User: The target is a bacterial rhodanese-like protein.

Target sequence: MRTTNFSDFTLSGSQNEIIDVRSENEFAEDHIPGAINLPVLNNQERKKVGTIYKQVSPFEAKKIGASLIFNNISQQINQHFINKDPCYSPLIYYWRGGQSSQSLGFILDQIGWAVTVLKGGYKSYRYE

Starting minibinder: MEEEYDKVQRLADAGQYEEAEKEAERVMEKYSDRLEDKDISDQWHHLLELYIRILVMKAARNQ

Co-folded model of the target and the binder:
Amino acid sequence: MRTTNFSDFTLSGSQNEIIDVRSENEFAEDHIPGAINLPVLNNQERKKVGTIYKQVSPFEAKKIGASLIFNNISQQINQHFINKDPCYSPLIYYWRGGQSSQSLGFILDQIGWAVTVLKGGYKSYRYE
Amino acid sequence: MEEEYDKVQRLADAGQYEEAEKEAERVMEKYSDRLEDKDISDQWHHLLELYIRILVMKAARNQ
Repeated sequence: MRTTNFSDFTLSGSQNEIIDVRSENEFAEDHIPGAINLPVLNNQERKKVGTIYKQVSPFEAKKIGASLIFNNISQQINQHFINKDPCYSPLIYYWRGGQSSQSLGFILDQIGWAVTVLKGGYKSYRYE
Repeated sequence: MEEEYDKVQRLADAGQYEEAEKEAERVMEKYSDRLEDKDISDQWHHLLELYIRILVMKAARNQ
């Protein structure tokens, strides 16, 4: 996976779809213009996993959280990515940047698309 | 908490998944009784999401 800052991305051209994998509340509050929202965990899922972590155990939270994340990625592939051709090259961002913060980006990269991750995530966009 | 999140992310990006997991657990426990503060709660949940994603990265390492 490649990384970019927002300035370099805006210079690179118009064929990059921008994907925001933050929660729908975070997206609704503010997002990069033109981005679409494909959350890693939606608001209710985030709350559910957090409650399980606190009230049951870290193990149960990891189990349920992993199940939800994989289910969401599977649905997103079937609903959004299934018809993208090999030249498709999305920019994906989360609250912060980094390879490990991008479960969807990791999977799309392994499929073979040229995935780019926003360095510093949404925070970098807000303060650049 | 923001800097603590960044440390976990740096450890995970360096492939130090066991260290990243351990640090994430430490930080989440440290703030677990302050979740009525919205800013802390938001950051805590961001870290929880990263913590779970580190599991995926650990599994992929053995491939």

All structures and binding outcomes here come from computed interfaces rather than measurements.

What does the binder mutation E29P do?

Model: The binder's E29, in helix 2, has no steady contact with the target. With proline there, the variant ranks about level with the starting design, which remains the parent. P29 only grazes target Y53, so there seems to be little to gain or lose.

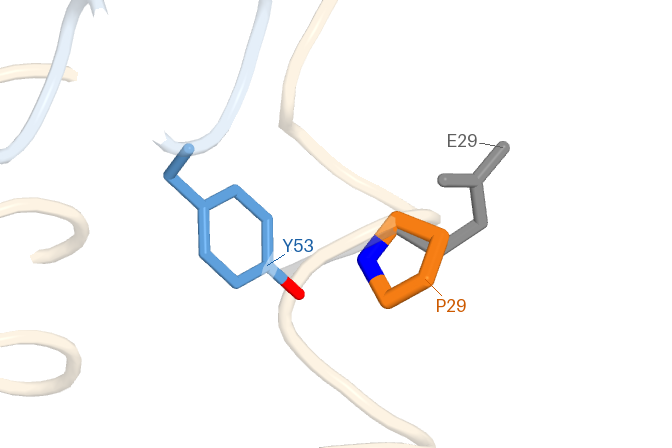
E29P beside target Y53, with the old side chain gray, the new one orange and target residues blue. In every panel, a dashed line is a polar contact in that particular model; a bond that most other predictions lack is treated as absent in the text.

User: What about D6Q/E21K/I52R?

Model: The binder's D6, in helix 1, forms a salt bridge with target R96, and its E21, in helix 2, forms one with target K62. Its I52, in helix 3, rests against target G65, A66 and I69. This variant ranks far lower and cannot be placed reliably on the target. Lost charge pairing and an arginine forced into a nonpolar patch are both plausible causes, but their effects cannot be separated.

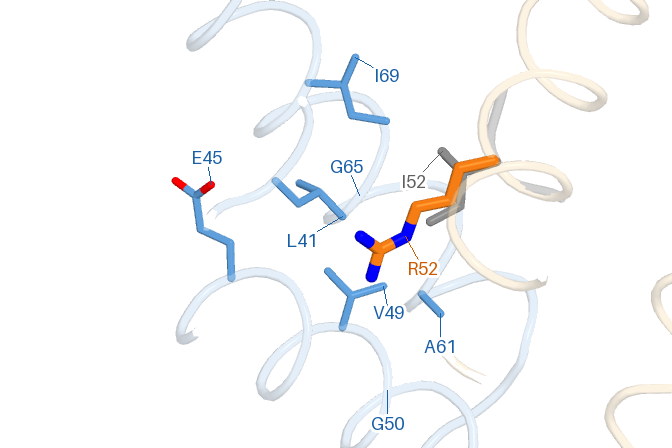
I52R laid onto the parent's pose, among target residues including V49, A61, G65 and I69.

User: How does Y5W/E49D compare?

Model: Binder Y5, in helix 1, lies against target W95 and R96. Binder E49, in helix 3, touches target L41, pairs with R46 and hydrogen-bonds to Y94. The ranking hardly moves, so the parent stays. W5 keeps the tyrosine's partners and adds target G97, while D49 still reaches R46 and Y94. Both mutations preserve the side chain's character, which probably explains the tolerance.

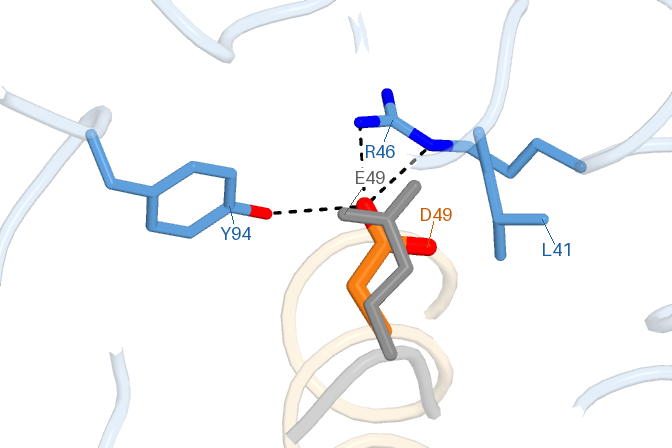
E49D with target L41, R46 and Y94.

User: And S32I/L35W, in the loop after helix 2?

Model: Binder S32 has no consistent partner, and L35 leans on target K54. The variant ranks higher and becomes the parent. I32 packs against target Y53 and K54 and hydrogen-bonds to K54 through its backbone, while W35 covers target G50 and K54. Nearby, binder D33 gains a salt bridge to K54. Larger nonpolar side chains likely seat the loop against this target helix, though neither mutation can take the credit alone.

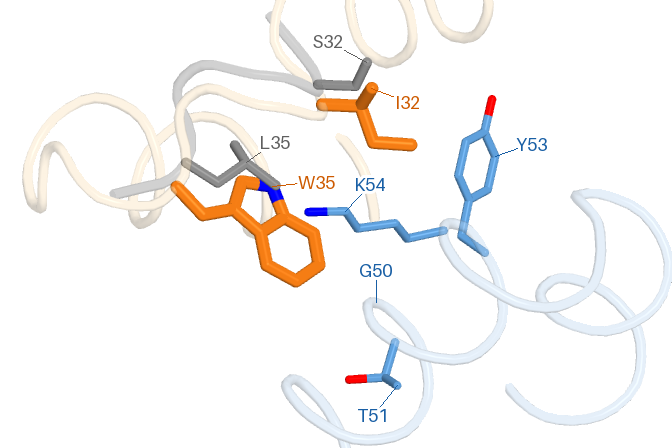
S32I/L35W with target G50, T51, Y53 and K54.

User: What happens with Q9D?

Model: Q9, in the binder's first helix, touches target G98 and hydrogen-bonds to S101. Aspartate leaves the rank essentially unchanged and is not kept. D9 meets target G97 and bonds to the backbone of G98, apparently trading one polar attachment to this loop for a comparable one.

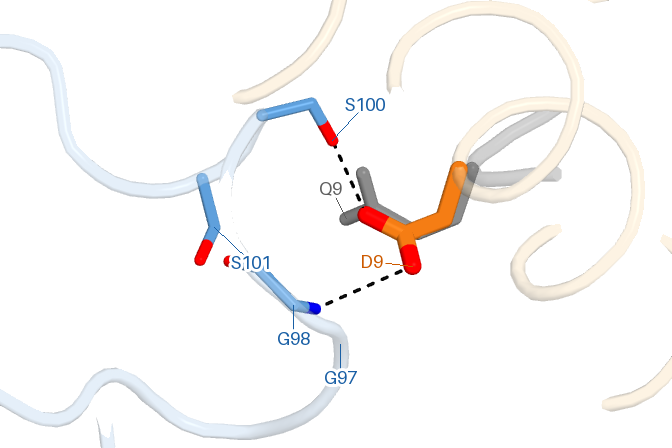
Q9D with target G97, G98, S100 and S101.

User: How does E29M/I32T fare?

Model: In this parent, binder E29 hydrogen-bonds to target Y53, and I32 sits against target Y53 and K54. By the model, the variant is much less likely to bind. M29 finds no steady partner, and T32 only brushes K54. Loosening the hold on Y53 and K54 from both positions at once may be the cause.

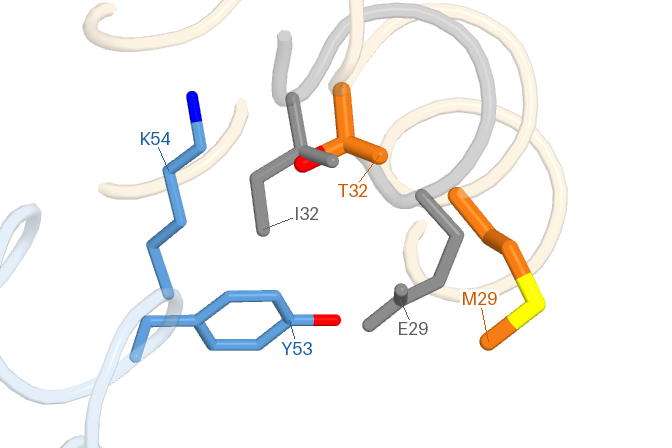
E29M/I32T with target Y53 and K54.

User: What follows from A12M/L48R?

Model: The backbone of binder A12 hydrogen-bonds to target S100, and L48, in helix 3, contacts target V49. The pair ranks far worse, with no dependable bound arrangement. A charged arginine probably suits the nonpolar surface around V49 poorly, although the bulkier M12 could also contribute.

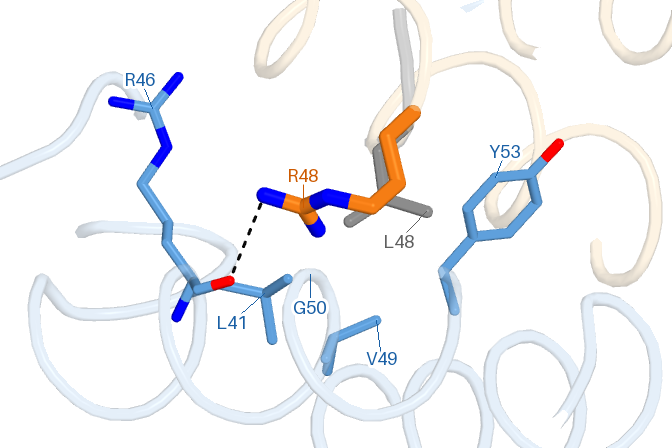
L48R with target L41, R46, V49, G50 and Y53.

User: What does W35Q do by itself?

Model: Binder W35 lies over target G50 and K54. Glutamine ranks about the same, and the parent keeps W35. Q35 makes only glancing contact with K54, and binder I32 and D33 lose their polar links to it, but binder W44 now packs there. This suggests that the loop does not depend on a large ring at position 35.

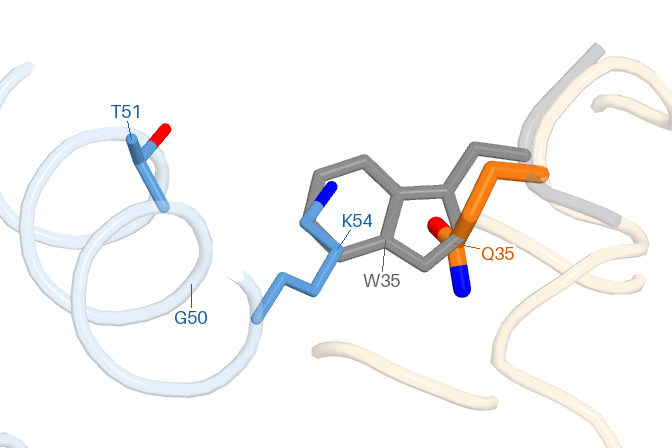
W35Q with target G50, T51 and K54.

User: And E49I?

Model: Binder E49 has a salt bridge to target R46 and a hydrogen bond to Y94. There is no real change in rank, so glutamate stays. I49 packs against target L41 and R46, while binder D42 takes over the salt bridge and binder H46 bonds to Y94. These neighbours may compensate for the missing carboxylate.

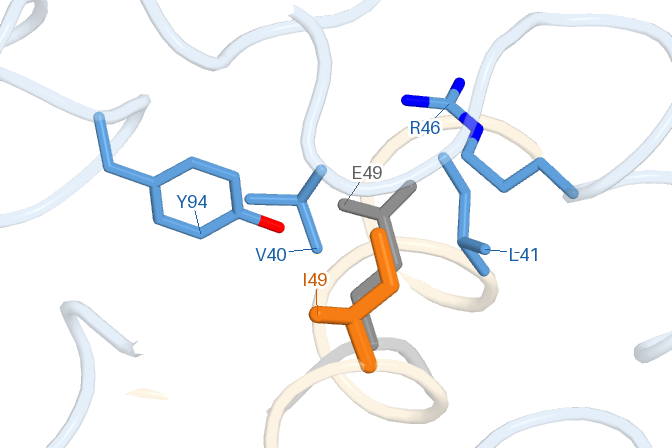
E49I with target V40, L41, R46 and Y94.

User: Where does D13N/I52Y land?

Model: Binder D13 hydrogen-bonds to the side chain and backbone of target S100, and I52 fits against target G65, A66 and I69. The variant ranks far below the parent, and its placement is uncertain. Tyrosine may be too large for such a close approach to the target helix, and asparagine may weaken the bonding to S100. Either could be responsible.

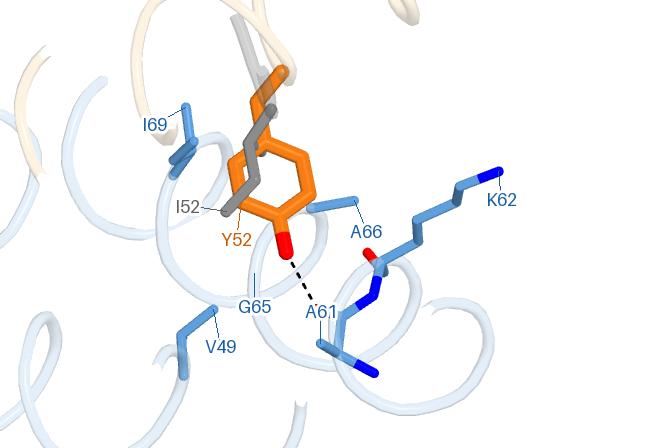
I52Y among target residues including K62, G65, A66 and I69.

User: What about L48F?

Model: Binder L48 touches target V49. With phenylalanine the design ranks better, making this the new parent. F48 keeps V49 and extends to target L41, A61, K62 and G65. The ring appears to fill a largely nonpolar hollow that leucine only partly occupies. That seems to outweigh polar losses elsewhere, including the salt bridge from binder E21 to target K62.

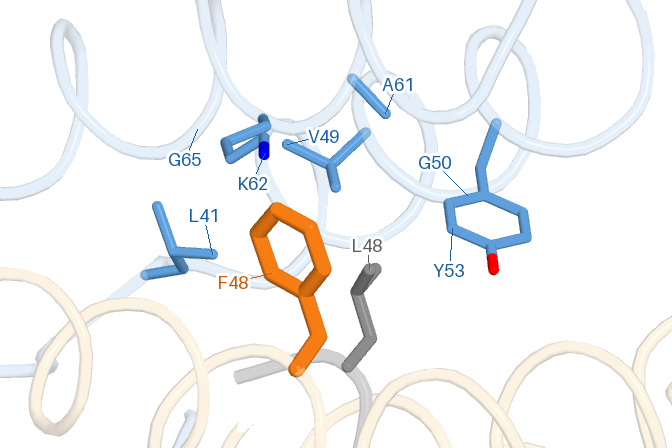
L48F among target residues including L41, V49, A61, K62 and G65.

User: How does E29A/R53M compare?

Model: Binder E29 touches and hydrogen-bonds to target Y53. Binder R53, in helix 3, lies along target S100, Q102, S103 and F106, bonding to the Q102 backbone. The result is roughly a tie, and the parent stands. A29 bonds to Y53 through its backbone, and M53 still meets S103 and F106, so neither charge looks essential.

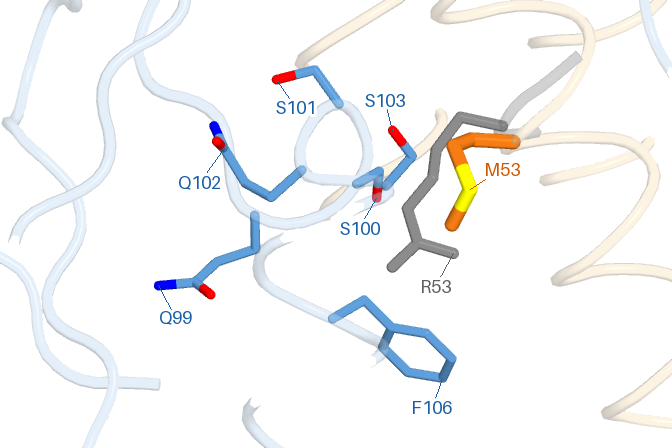
R53M with target Q99 through S103 and F106.

User: What happens with Q9L/I32W/W35L?

Model: Binder Q9 now hydrogen-bonds to target S100, while I32 contacts target Y53 and K54, and W35 contacts target G50. The model makes this variant more likely to bind, and all three mutations carry forward. L9 skims target R96, G97, S100 and S101, while W32 and L35 keep their predecessors' partners. The backbones of binder A12 and E29 gain hydrogen bonds to target S100 and Y53, respectively. Moving the large ring might improve the loop's fit, but the contacts single out no cause.

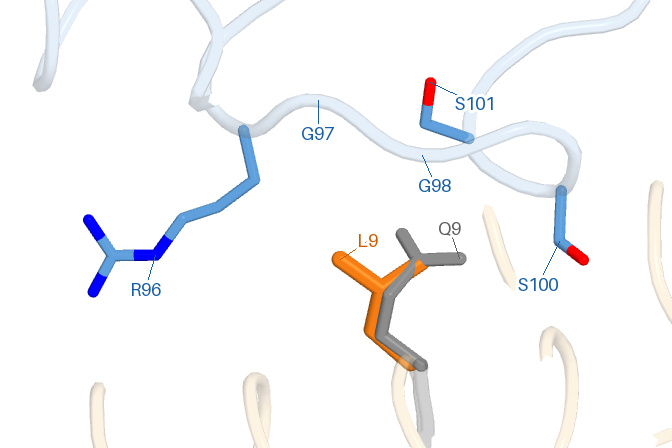
Q9L with target R96, G97, G98, S100 and S101.

User: And L9E/D13E/W32I?

Model: Binder L9 lightly touches the target loop around G97, D13 hydrogen-bonds to target Q99 and S100, and W32 rests on target Y53 and K54. This one ranks alongside the parent and is not adopted. E9 bonds to the target's G98 backbone, E13 keeps only faint contacts, and I32 retains Y53 and K54. New interactions, including a salt bridge from binder D33 to K54, may offset the loss of the aspartate's bonds.

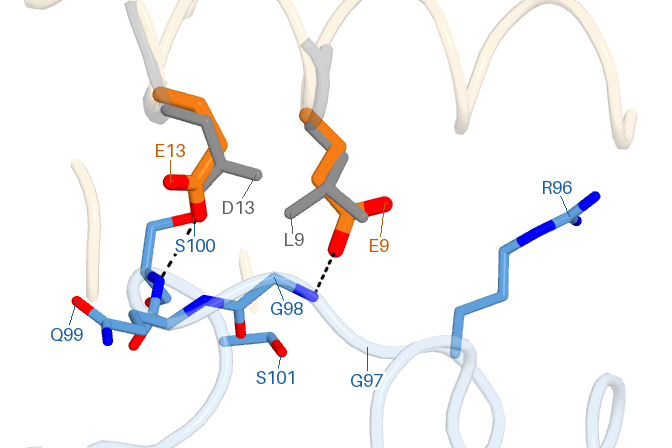
L9E/D13E with target R96 through S101.

User: What does L9P/E49R do?

Model: Binder L9 has only those light loop contacts, whereas E49 meets target V40 and L41, pairs with R46 and bonds to Y94. The variant ranks much lower, and no trustworthy pose emerges. Proline could disrupt helix 1, and arginine would put a positive charge beside target R46, but neither explanation is tested alone.

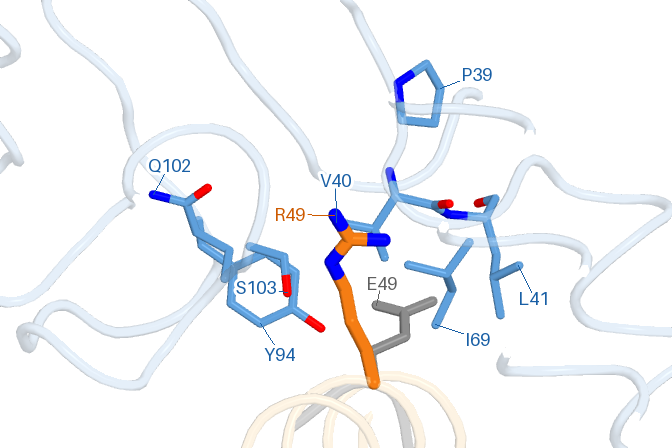
E49R laid onto the parent's pose, among target residues including V40, L41, I69 and Y94.

User: How does E2W/A12N/H46F fare?

Model: Binder E2 touches target W95 and forms salt bridges with R96 and K123. The backbone of binder A12 bonds to target S100. Binder H46 hydrogen-bonds to target E26, touches W95 and bonds to Y94 through its backbone. Together the mutations rank far worse. W2 lies against W95 and R96 without the salt bridges, N12 scarcely reaches S100, and F46 leaves E26 for target R22 and Y94. Binder D13 also loses its bonds to the target backbone. The added aromatic packing probably cannot replace so much polar pairing.

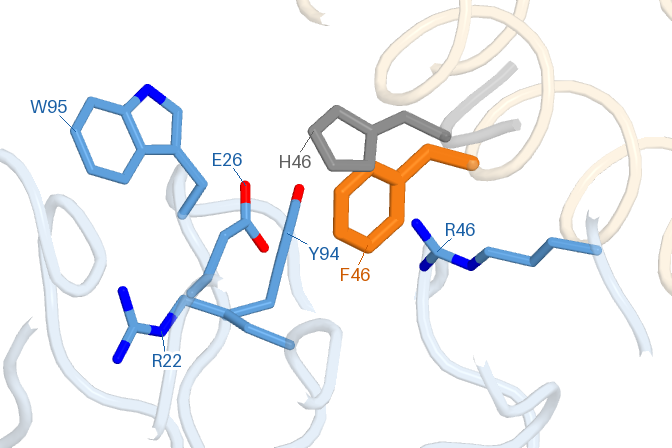
H46F with target R22, E26, R46, Y94 and W95.

User: What about D42N?

Model: Binder D42, in helix 3, sits close to target E26, which is also negative. The variant is about as likely to bind as the parent, by the model, so D42 stays. N42 rests against E26 without the like-charge pairing, suggesting that any repulsion there costs little.

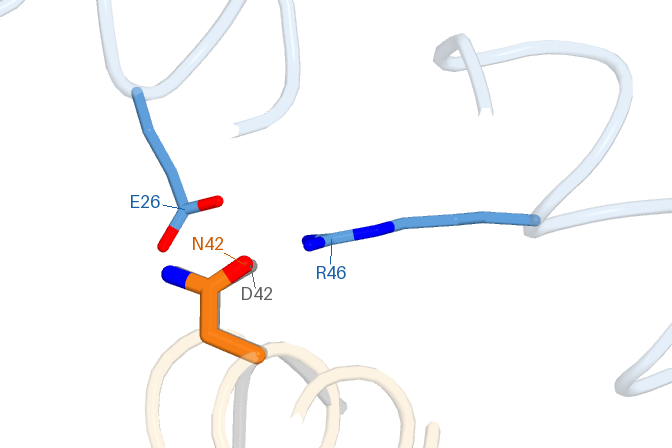
D42N with target E26 and R46.

User: And E36D/F48R?

Model: E36, in the binder's loop, has no steady target contact, while F48 nestles among target L41, V49, A61, K62 and G65. The rank drops steeply, and the variant has no reliable placement. Burying a charge in that hollow is the likelier cause, consistent with the other variant carrying R48, although arginine is never the sole mutation.

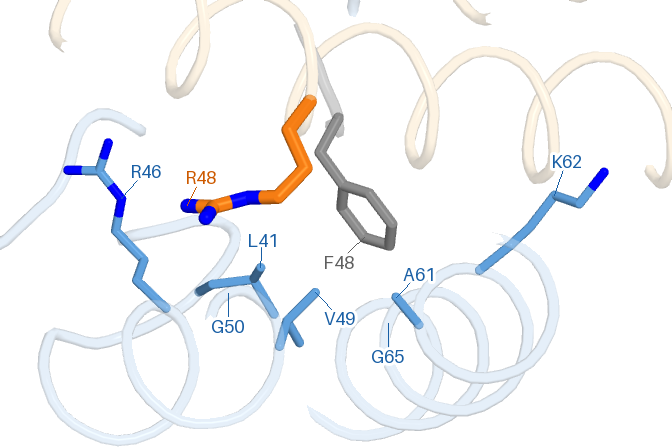
F48R among target residues including L41, V49, A61, K62 and G65.

User: Which design ranks highest overall, and what does this target want from a binder?

Model: The best design carries Q9L/S32W/L48F relative to the start, with position 35 back at leucine. It ranks far higher than the starting design, and its interface is predicted with confidence.

Final sequence: MEEEYDKVLRLADAGQYEEAEKEAERVMEKYWDRLEDKDISDQWHHLFELYIRILVMKAARNQ

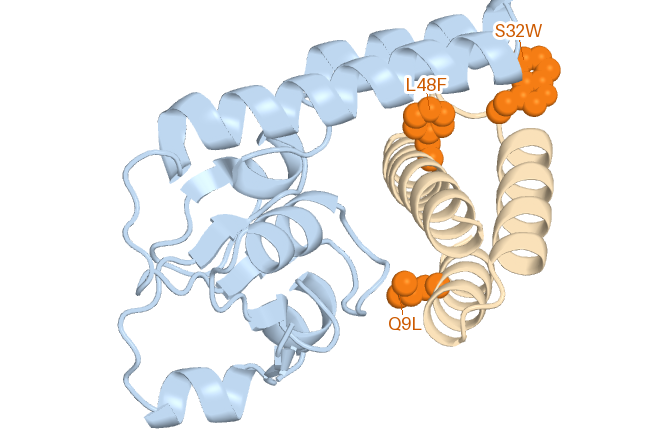
The whole final complex, with the target pale blue, the binder pale orange and side chains that differ from the start as orange spheres.

The predictions favor nonpolar packing along binder helix 3. The clearest evidence is for phenylalanine at position 48, between target L41, V49 and the helix bearing A61 and G65. Around it, binder W44, I52 and V56 extend the packing from target Y53 to F70. In the binder's loop, the favored designs place a sizeable hydrophobic residue, isoleucine or tryptophan, at position 32 against target Y53 and K54.

They also favor keeping the surrounding polar contacts: acidic binder residues at 2 and 6 facing target R96, histidine at 46 facing target E26, and hydrogen bonds from 12 and 13 to target S100. These positions change only in combination, so their individual weights are uncertain. Binder positions 9, 29, 35, 42 and 53 allow some variation, and 49 accepts aspartate or isoleucine.

The changes to avoid, judging from combinations that rank far lower, are arginine at binder positions 48, 49 or 52, tyrosine at 52, threonine at 32, proline at 9, and aromatic replacements that strip the polar contacts from 2 and 46.